The target was a Knr4/Smi1-like domain-containing protein from Archangiaceae.

Target sequence: MPIQWRKYLWDEPRLATPQEFEQLEHQWGVTLPEDYKRVAAAHQGMTPEPGVFDVGRGTNVISVLLTVSGDAGQDDYSAKGAFEVLKPHVPEGIYPFAETPGGEFVCFDYRESQRRPRIVLVTVEMDIHPIANSFSDFLTALQQPPLPSP

Starting nanobody, numbered sequentially like the target: EVQLQASGGGFVQPGGSLRLSCAASGYDIYIVGEGWFRQAPGKEREFVSAITRSYGGKTYYADSVKGRFTISRDNSKNTVYLQMNSLRAEDTATYYCAPIYPYMSTSDLGNYDYWGQGTQVTVSS

Modelled complex:
Amino acid sequence: MPIQWRKYLWDEPRLATPQEFEQLEHQWGVTLPEDYKRVAAAHQGMTPEPGVFDVGRGTNVISVLLTVSGDAGQDDYSAKGAFEVLKPHVPEGIYPFAETPGGEFVCFDYRESQRRPRIVLVTVEMDIHPIANSFSDFLTALQQPPLPSP
Amino acid sequence: EVQLQASGGGFVQPGGSLRLSCAASGYDIYIVGEGWFRQAPGKEREFVSAITRSYGGKTYYADSVKGRFTISRDNSKNTVYLQMNSLRAEDTATYYCAPIYPYMSTSDLGNYDYWGQGTQVTVSS
Repeated sequence: MPIQWRKYLWDEPRLATPQEFEQLEHQWGVTLPEDYKRVAAAHQGMTPEPGVFDVGRGTNVISVLLTVSGDAGQDDYSAKGAFEVLKPHVPEGIYPFAETPGGEFVCFDYRESQRRPRIVLVTVEMDIHPIANSFSDFLTALQQPPLPSP
Repeated sequence: EVQLQASGGGFVQPGGSLRLSCAASGYDIYIVGEGWFRQAPGKEREFVSAITRSYGGKTYYADSVKGRFTISRDNSKNTVYLQMNSLRAEDTATYYCAPIYPYMSTSDLGNYDYWGQGTQVTVSS
């Protein structure tokens, strides 16, 4: 199912440059997945539809794809800013790329592979839950919200 | 389901200040924040301000209130506040708070059949 990317609230999206990804990779000491970089270059700061994902025994939803153009004062949902919140609480190798409405972070997890990070959810209690084996698998698995009960 | 309760309205002279409160109860995983809207008699409801639940607490303001109104959140009380300073006669309206969803657009404003009572703000000499 193709993802339709929508504005996050009233914010006008802007494209990310290759240099912004290079800066982020340098700061984090990792190589980000190529498919993620293509999606985020076009859709940073946007909301996917469908956006629901399975985690544990339940579901959660993406509110926004964090921006990589997170220079001072531009956005309050940048990947760099989110990492500063996470950094004191998670092991090395965990880097955020999306947020949920509850303020949780969807992250790349490089602890088992420098080349092929898994996708995990970091909760507000700083617990780490697996979601998917790759960014591509994560996006492919996004689903519509369940219908309301009658 | 989330429910929002607006309060704190009143009468004030031009140039005065008021603080509105929006207390939330319940749960909805799709809500990204809370917003303030207002409606004067005979006019359409209009956006005033919003604050998100994102880690940075991003805030939004209508141009007509920017610099005079400040939105904030107290997570310990599950309450959003709207501090209104330098009030003008044109700020007179019923003020409502409502949940904000990621797909929200201006057309979604008309679909709020359950806005609740709101709180009256009257600015007059």

All structures and binding effects here were computed, and none was measured experimentally.

Where G56->F was made in CDR2, the binder's predicted affinity was essentially preserved. Glycine had only grazed target D76, whereas phenylalanine lay against target D76, Y77, G81, A82 and F105. However, binder Y55 lost its packing with target D76 and Y77 and its hydrogen bond to the target's S78 backbone. Gains and losses apparently cancelled, and the starting design remained the parent.

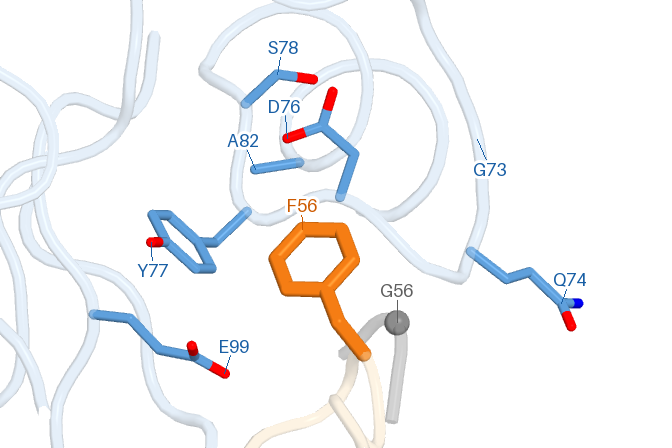
G56->F near target D76, Y77 and A82, with the old side chain gray, the new one orange and target residues blue. In every panel, a dashed line is a polar contact in that particular model; only those that persist from model to model count as bonds in the text.

With S54->G in CDR2, the binder was predicted to grip the target far worse, and no reliable pose emerged. Serine had only brushed target Y8, D76 and E99, so glycine's flexibility may have mattered more than any lost contact.

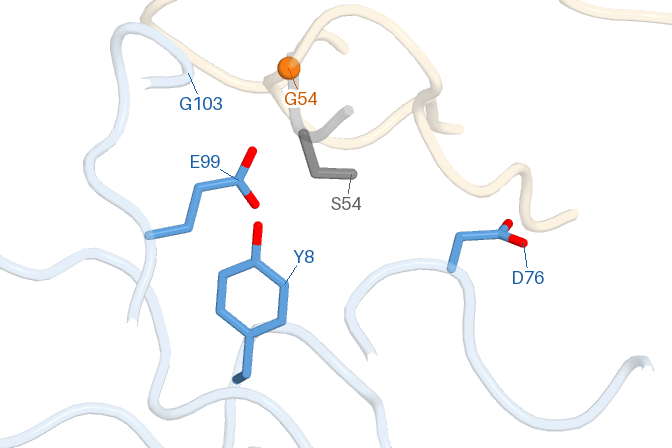
S54->G laid onto the parent's pose, near target Y8, D76 and E99.

Against the parent, Y103->P in CDR3 was computed to be much worse. Tyrosine had rested against target R6, but the mutant could not be placed with confidence. Proline has little reach, restricts the backbone and lacks an amide hydrogen, any of which could have hurt.

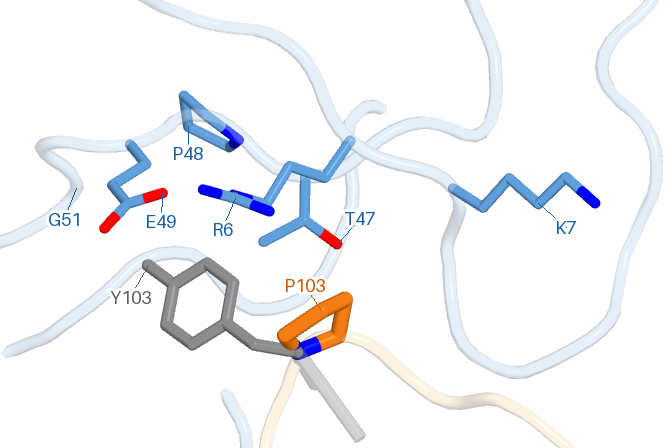
Y103->P overlaid on the parent's pose, near target R6, T47 and E49.

Carrying I29->L/I31->T in CDR1, the mutant was predicted to be a stronger binder, and it became the parent. Isoleucine 29 had skimmed target V61 and P101, while leucine settled against V61, perhaps because its more distant branch point suited that hydrophobic side chain. Binder position 31 stayed in faint contact with target P101. Neither change was tried alone, so the credit belonged to the pair.

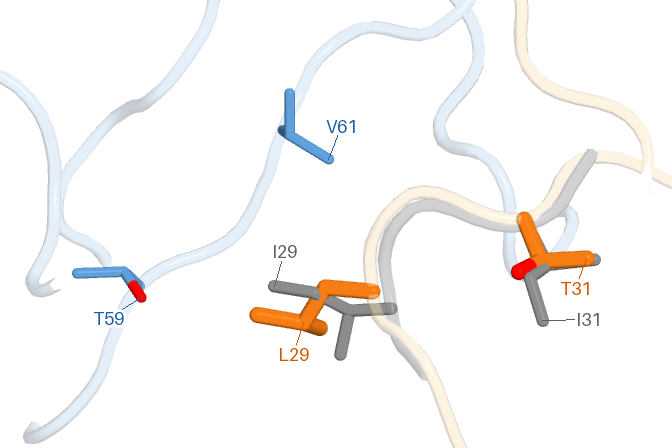
I29->L/I31->T beside target T59 and V61.

Where Y30->I was made in CDR1, modelled affinity held about level, and the parent was kept. Tyrosine had leaned on target V61, whereas isoleucine only grazed target V61 and P101. The aromatic ring therefore seemed dispensable, at least when another hydrophobic group replaced it.

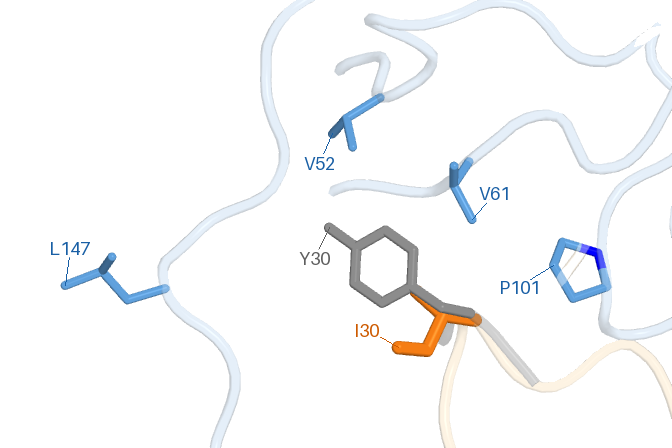
Y30->I near target V52, V61 and P101.

With V32->M/R53->D, spanning CDR1 and CDR2, the predicted grip was much weaker, and no dependable pose was found. Binder V32 had nestled against target L9 and P101, while binder R53 had brushed P101. Methionine may have been too long, or the charge reversal unfavorable near an acidic target surface, but the effects could not be separated.

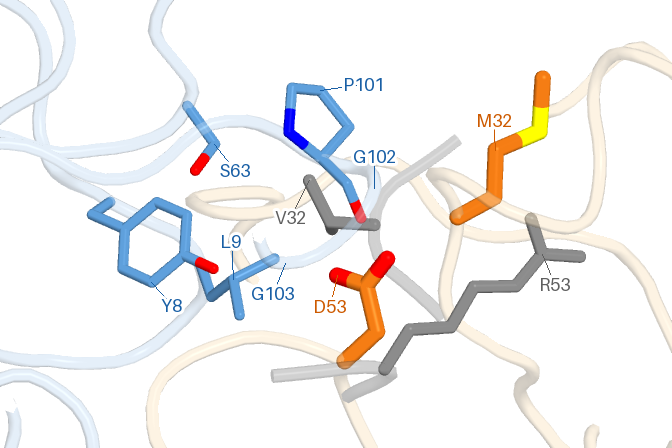
V32->M/R53->D laid onto the parent's pose, near target L9 and P101.

The mutant K58->Y/Y103->G was computed to fall far below the parent and had no trustworthy pose. In CDR2, lysine had lain against target D76 and Y77, and in CDR3, tyrosine had met target R6. The changes removed both a positive charge beside an aspartate and a large contacting side chain, so either could have been responsible.

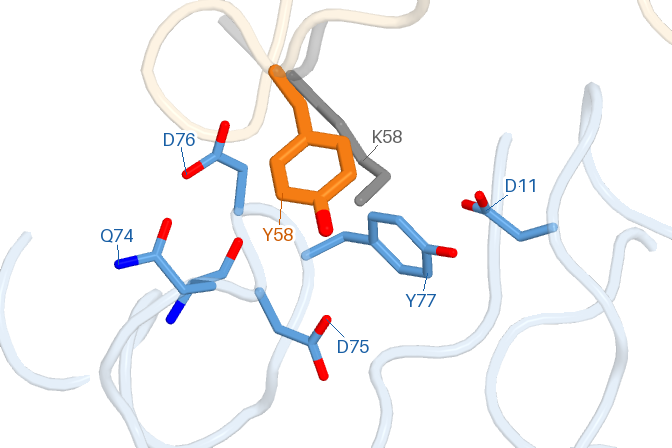
K58->Y, from K58->Y/Y103->G, overlaid on the parent's pose near target D76 and Y77.

Carrying Y30->R, the mutant was expected to bind more weakly than the parent. Tyrosine's contact with target V61 disappeared, and arginine found no stable partner. Since isoleucine had been tolerated, this CDR1 position appeared to prefer a hydrophobic side chain to a charged one.

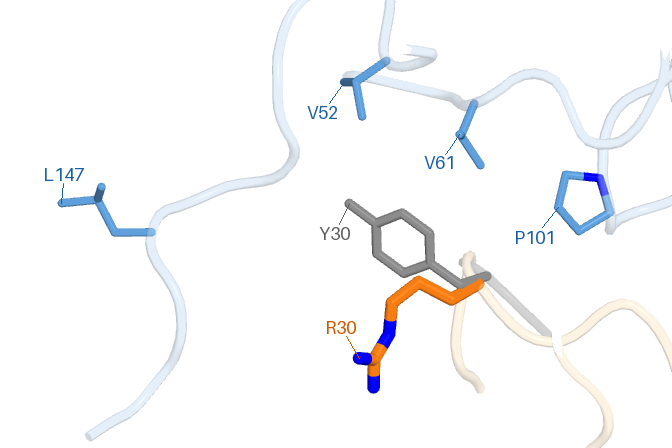
Y30->R near target V52, V61 and P101.

Where T106->V was made in CDR3, predicted affinity fell steeply, leaving no convincing pose. Threonine had sat against target W10. Valine is nearly the same shape, so the missing hydroxyl may have mattered, although the contacts did not explain so large a loss.

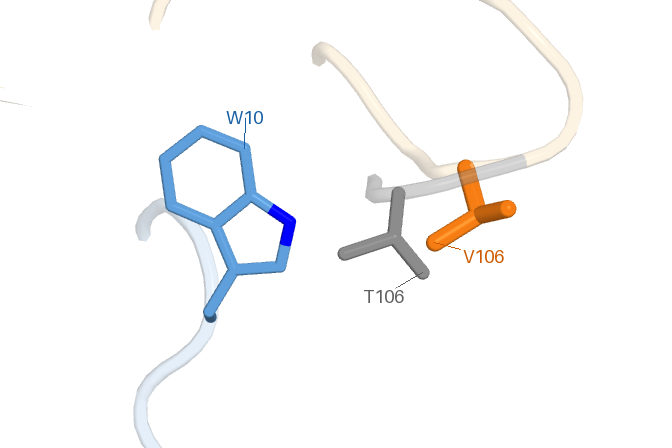
T106->V laid onto the parent's pose, beside target W10.

With S54->L, the binder was modelled to grip the target worse. Serine had lightly touched target D76 and E99, whereas leucine pressed against target Y8, V64, Y77 and E99. More contact did not help, possibly because it put a bulky nonpolar group beside a carboxylate. With glycine also unfavorable, a small polar side chain seemed to suit this position best.

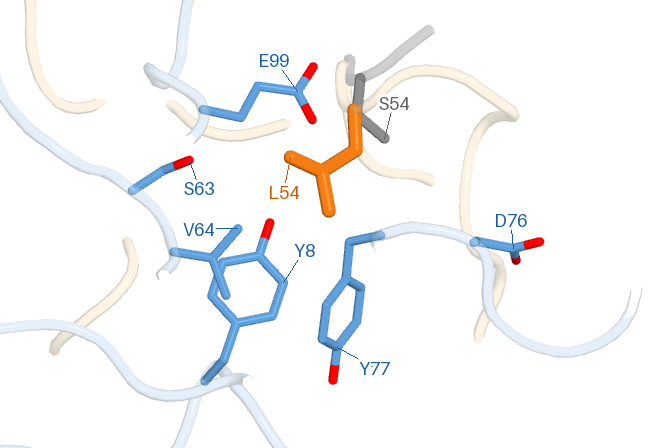
S54->L among target Y8, V64, Y77 and E99.

Relative to the parent, A50->W in CDR2 was predicted to be far worse, and its pose was unresolved. Alanine had lain against target W10, which binder F47, Y60 and I100 also contacted. A second tryptophan probably crowded the space that the target's own ring needed.

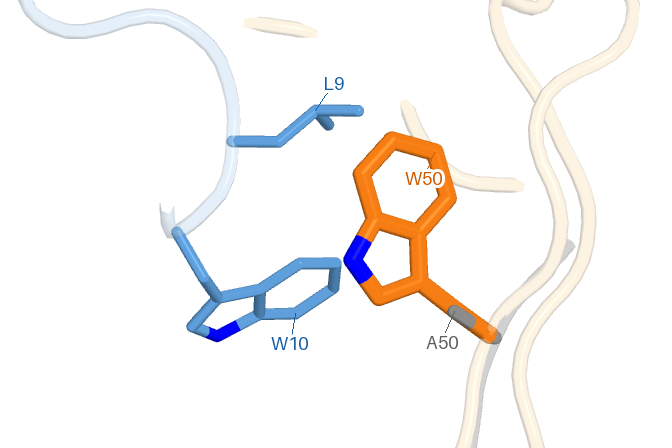
A50->W overlaid on the parent's pose, near target L9 and W10.

Carrying G57->F/Y103->M, the mutant was predicted to bind much like the parent, which was retained. In CDR2, phenylalanine only skimmed target D76, as glycine had. In CDR3, methionine kept tyrosine's contact with target R6 and also reached target T47 and E49. Unlike proline, it offered length and an ordinary backbone, which may have sufficed, though the paired changes could have offset each other.

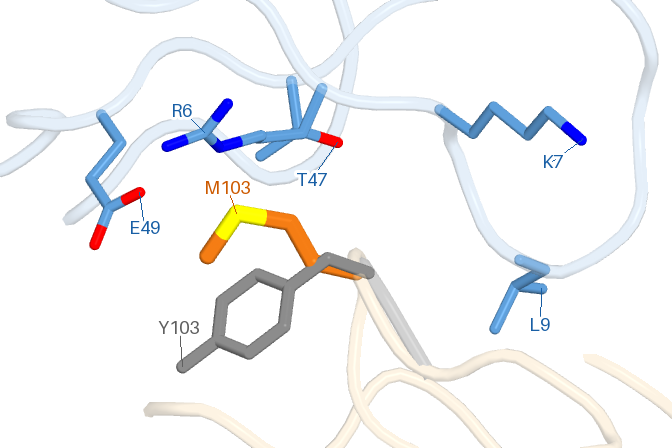
Y103->M, from G57->F/Y103->M, near target R6, T47 and E49.

Where T52->Y/Y101->M was made, computed affinity dropped sharply, and no credible pose remained. Binder T52 in CDR2 had grazed target Y8 and L9, and binder Y101 in CDR3 had grazed L9. Such light contacts explained little. The new tyrosine may have crowded the interface, or the lost one may have supported CDR3.

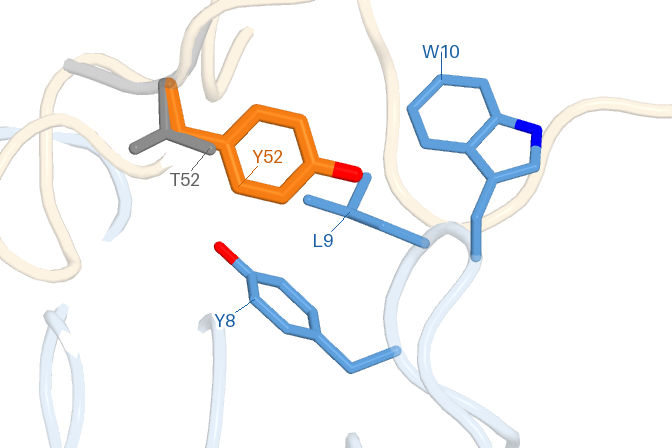
T52->Y, from T52->Y/Y101->M, laid onto the parent's pose near target Y8, L9 and W10.

With K58->Y alone, the binder's predicted grip was far worse, again without a reliable pose. Lysine's flexible, positive side chain had met target D76 and Y77, and a rigid, neutral ring presumably suited that acidic patch poorly. This change was thus enough to account for the outcome of K58->Y/Y103->G, leaving the glycine's effect unknown.

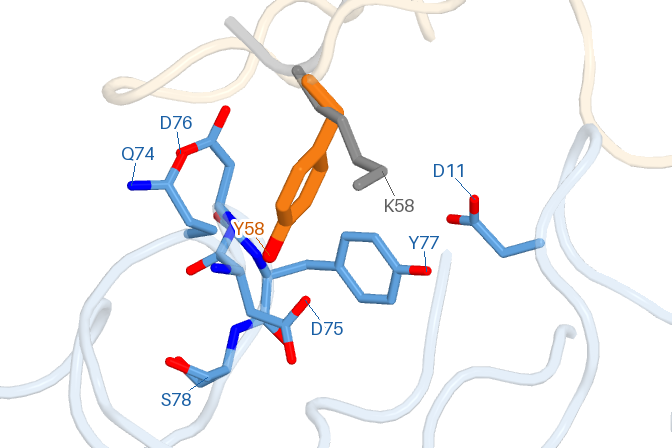
K58->Y overlaid on the parent's pose, near target D76 and Y77.

Set against the parent, P102->L in CDR3 was computed to be better, and it was carried forward. Proline had contacted target Y8, T47 and S63, with a backbone-to-backbone hydrogen bond to target L9. Leucine gave up the Y8 and L9 interactions, kept T47 and S63, and reached target V61. Binder Y103 also gained a backbone hydrogen bond to target R6. A longer hydrophobic side chain and a freer backbone plausibly let the loop seat better.

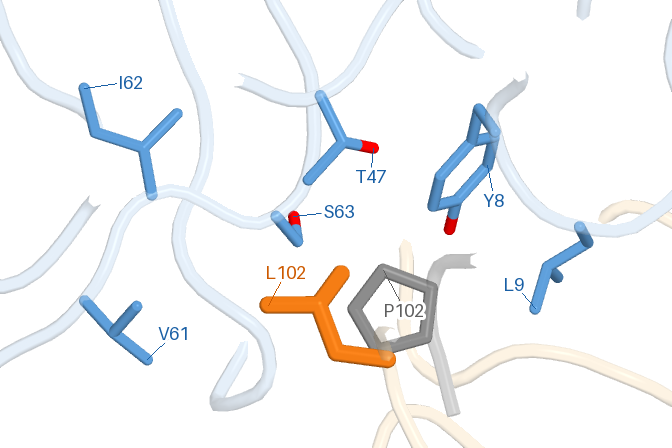
P102->L near target T47, V61 and S63.

The best design overall carried I29->L/I31->T/P102->L. It was predicted to bind far better than the starting nanobody, with moderate confidence in its modelled interface.

Final sequence: EVQLQASGGGFVQPGGSLRLSCAASGYDLYTVGEGWFRQAPGKEREFVSAITRSYGGKTYYADSVKGRFTISRDNSKNTVYLQMNSLRAEDTATYYCAPIYLYMSTSDLGNYDYWGQGTQVTVSS

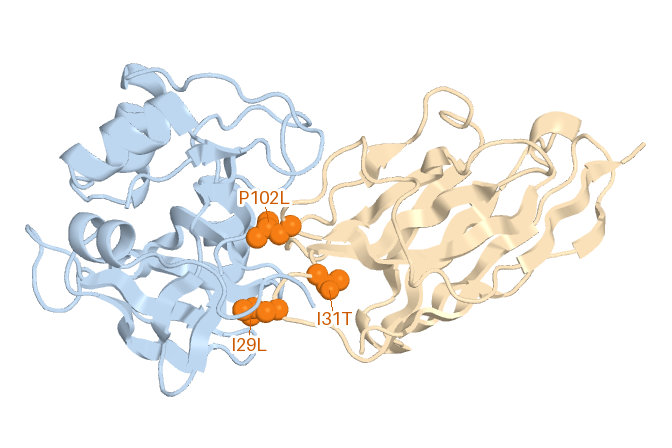
The final complex, with the target pale blue, the binder pale orange and side chains that differ from the start as orange spheres.

For this target, the predictions favored hydrophobic cover of its V61 by binder L29, Y30 and L102, with binder V32 against target L9 and P101. Target W10 was held by binder F47, A50, Y60, I100 and T106, where a small residue at 50 and threonine at 106 were preferred, and Y60 also hydrogen-bonded to target D11. Binder Y55, never itself changed, lay among target D76, Y77, G81, A82, V85 and F105 and hydrogen-bonded to target S78, A82 and E99. Nearby, the binder fared best with serine at 54 and with lysine at 58, beside target D76. A long side chain at binder position 103, tyrosine or possibly methionine, suited target R6.

The predictions argued against bulk at binder position 50, glycine or leucine at 54, tyrosine at 58, arginine at 30, proline at 103 and valine at 106, as well as the pairs V32->M/R53->D and T52->Y/Y101->M. Extra contacts alone did not ensure a gain, and both predicted improvements came with a leucine reaching target V61.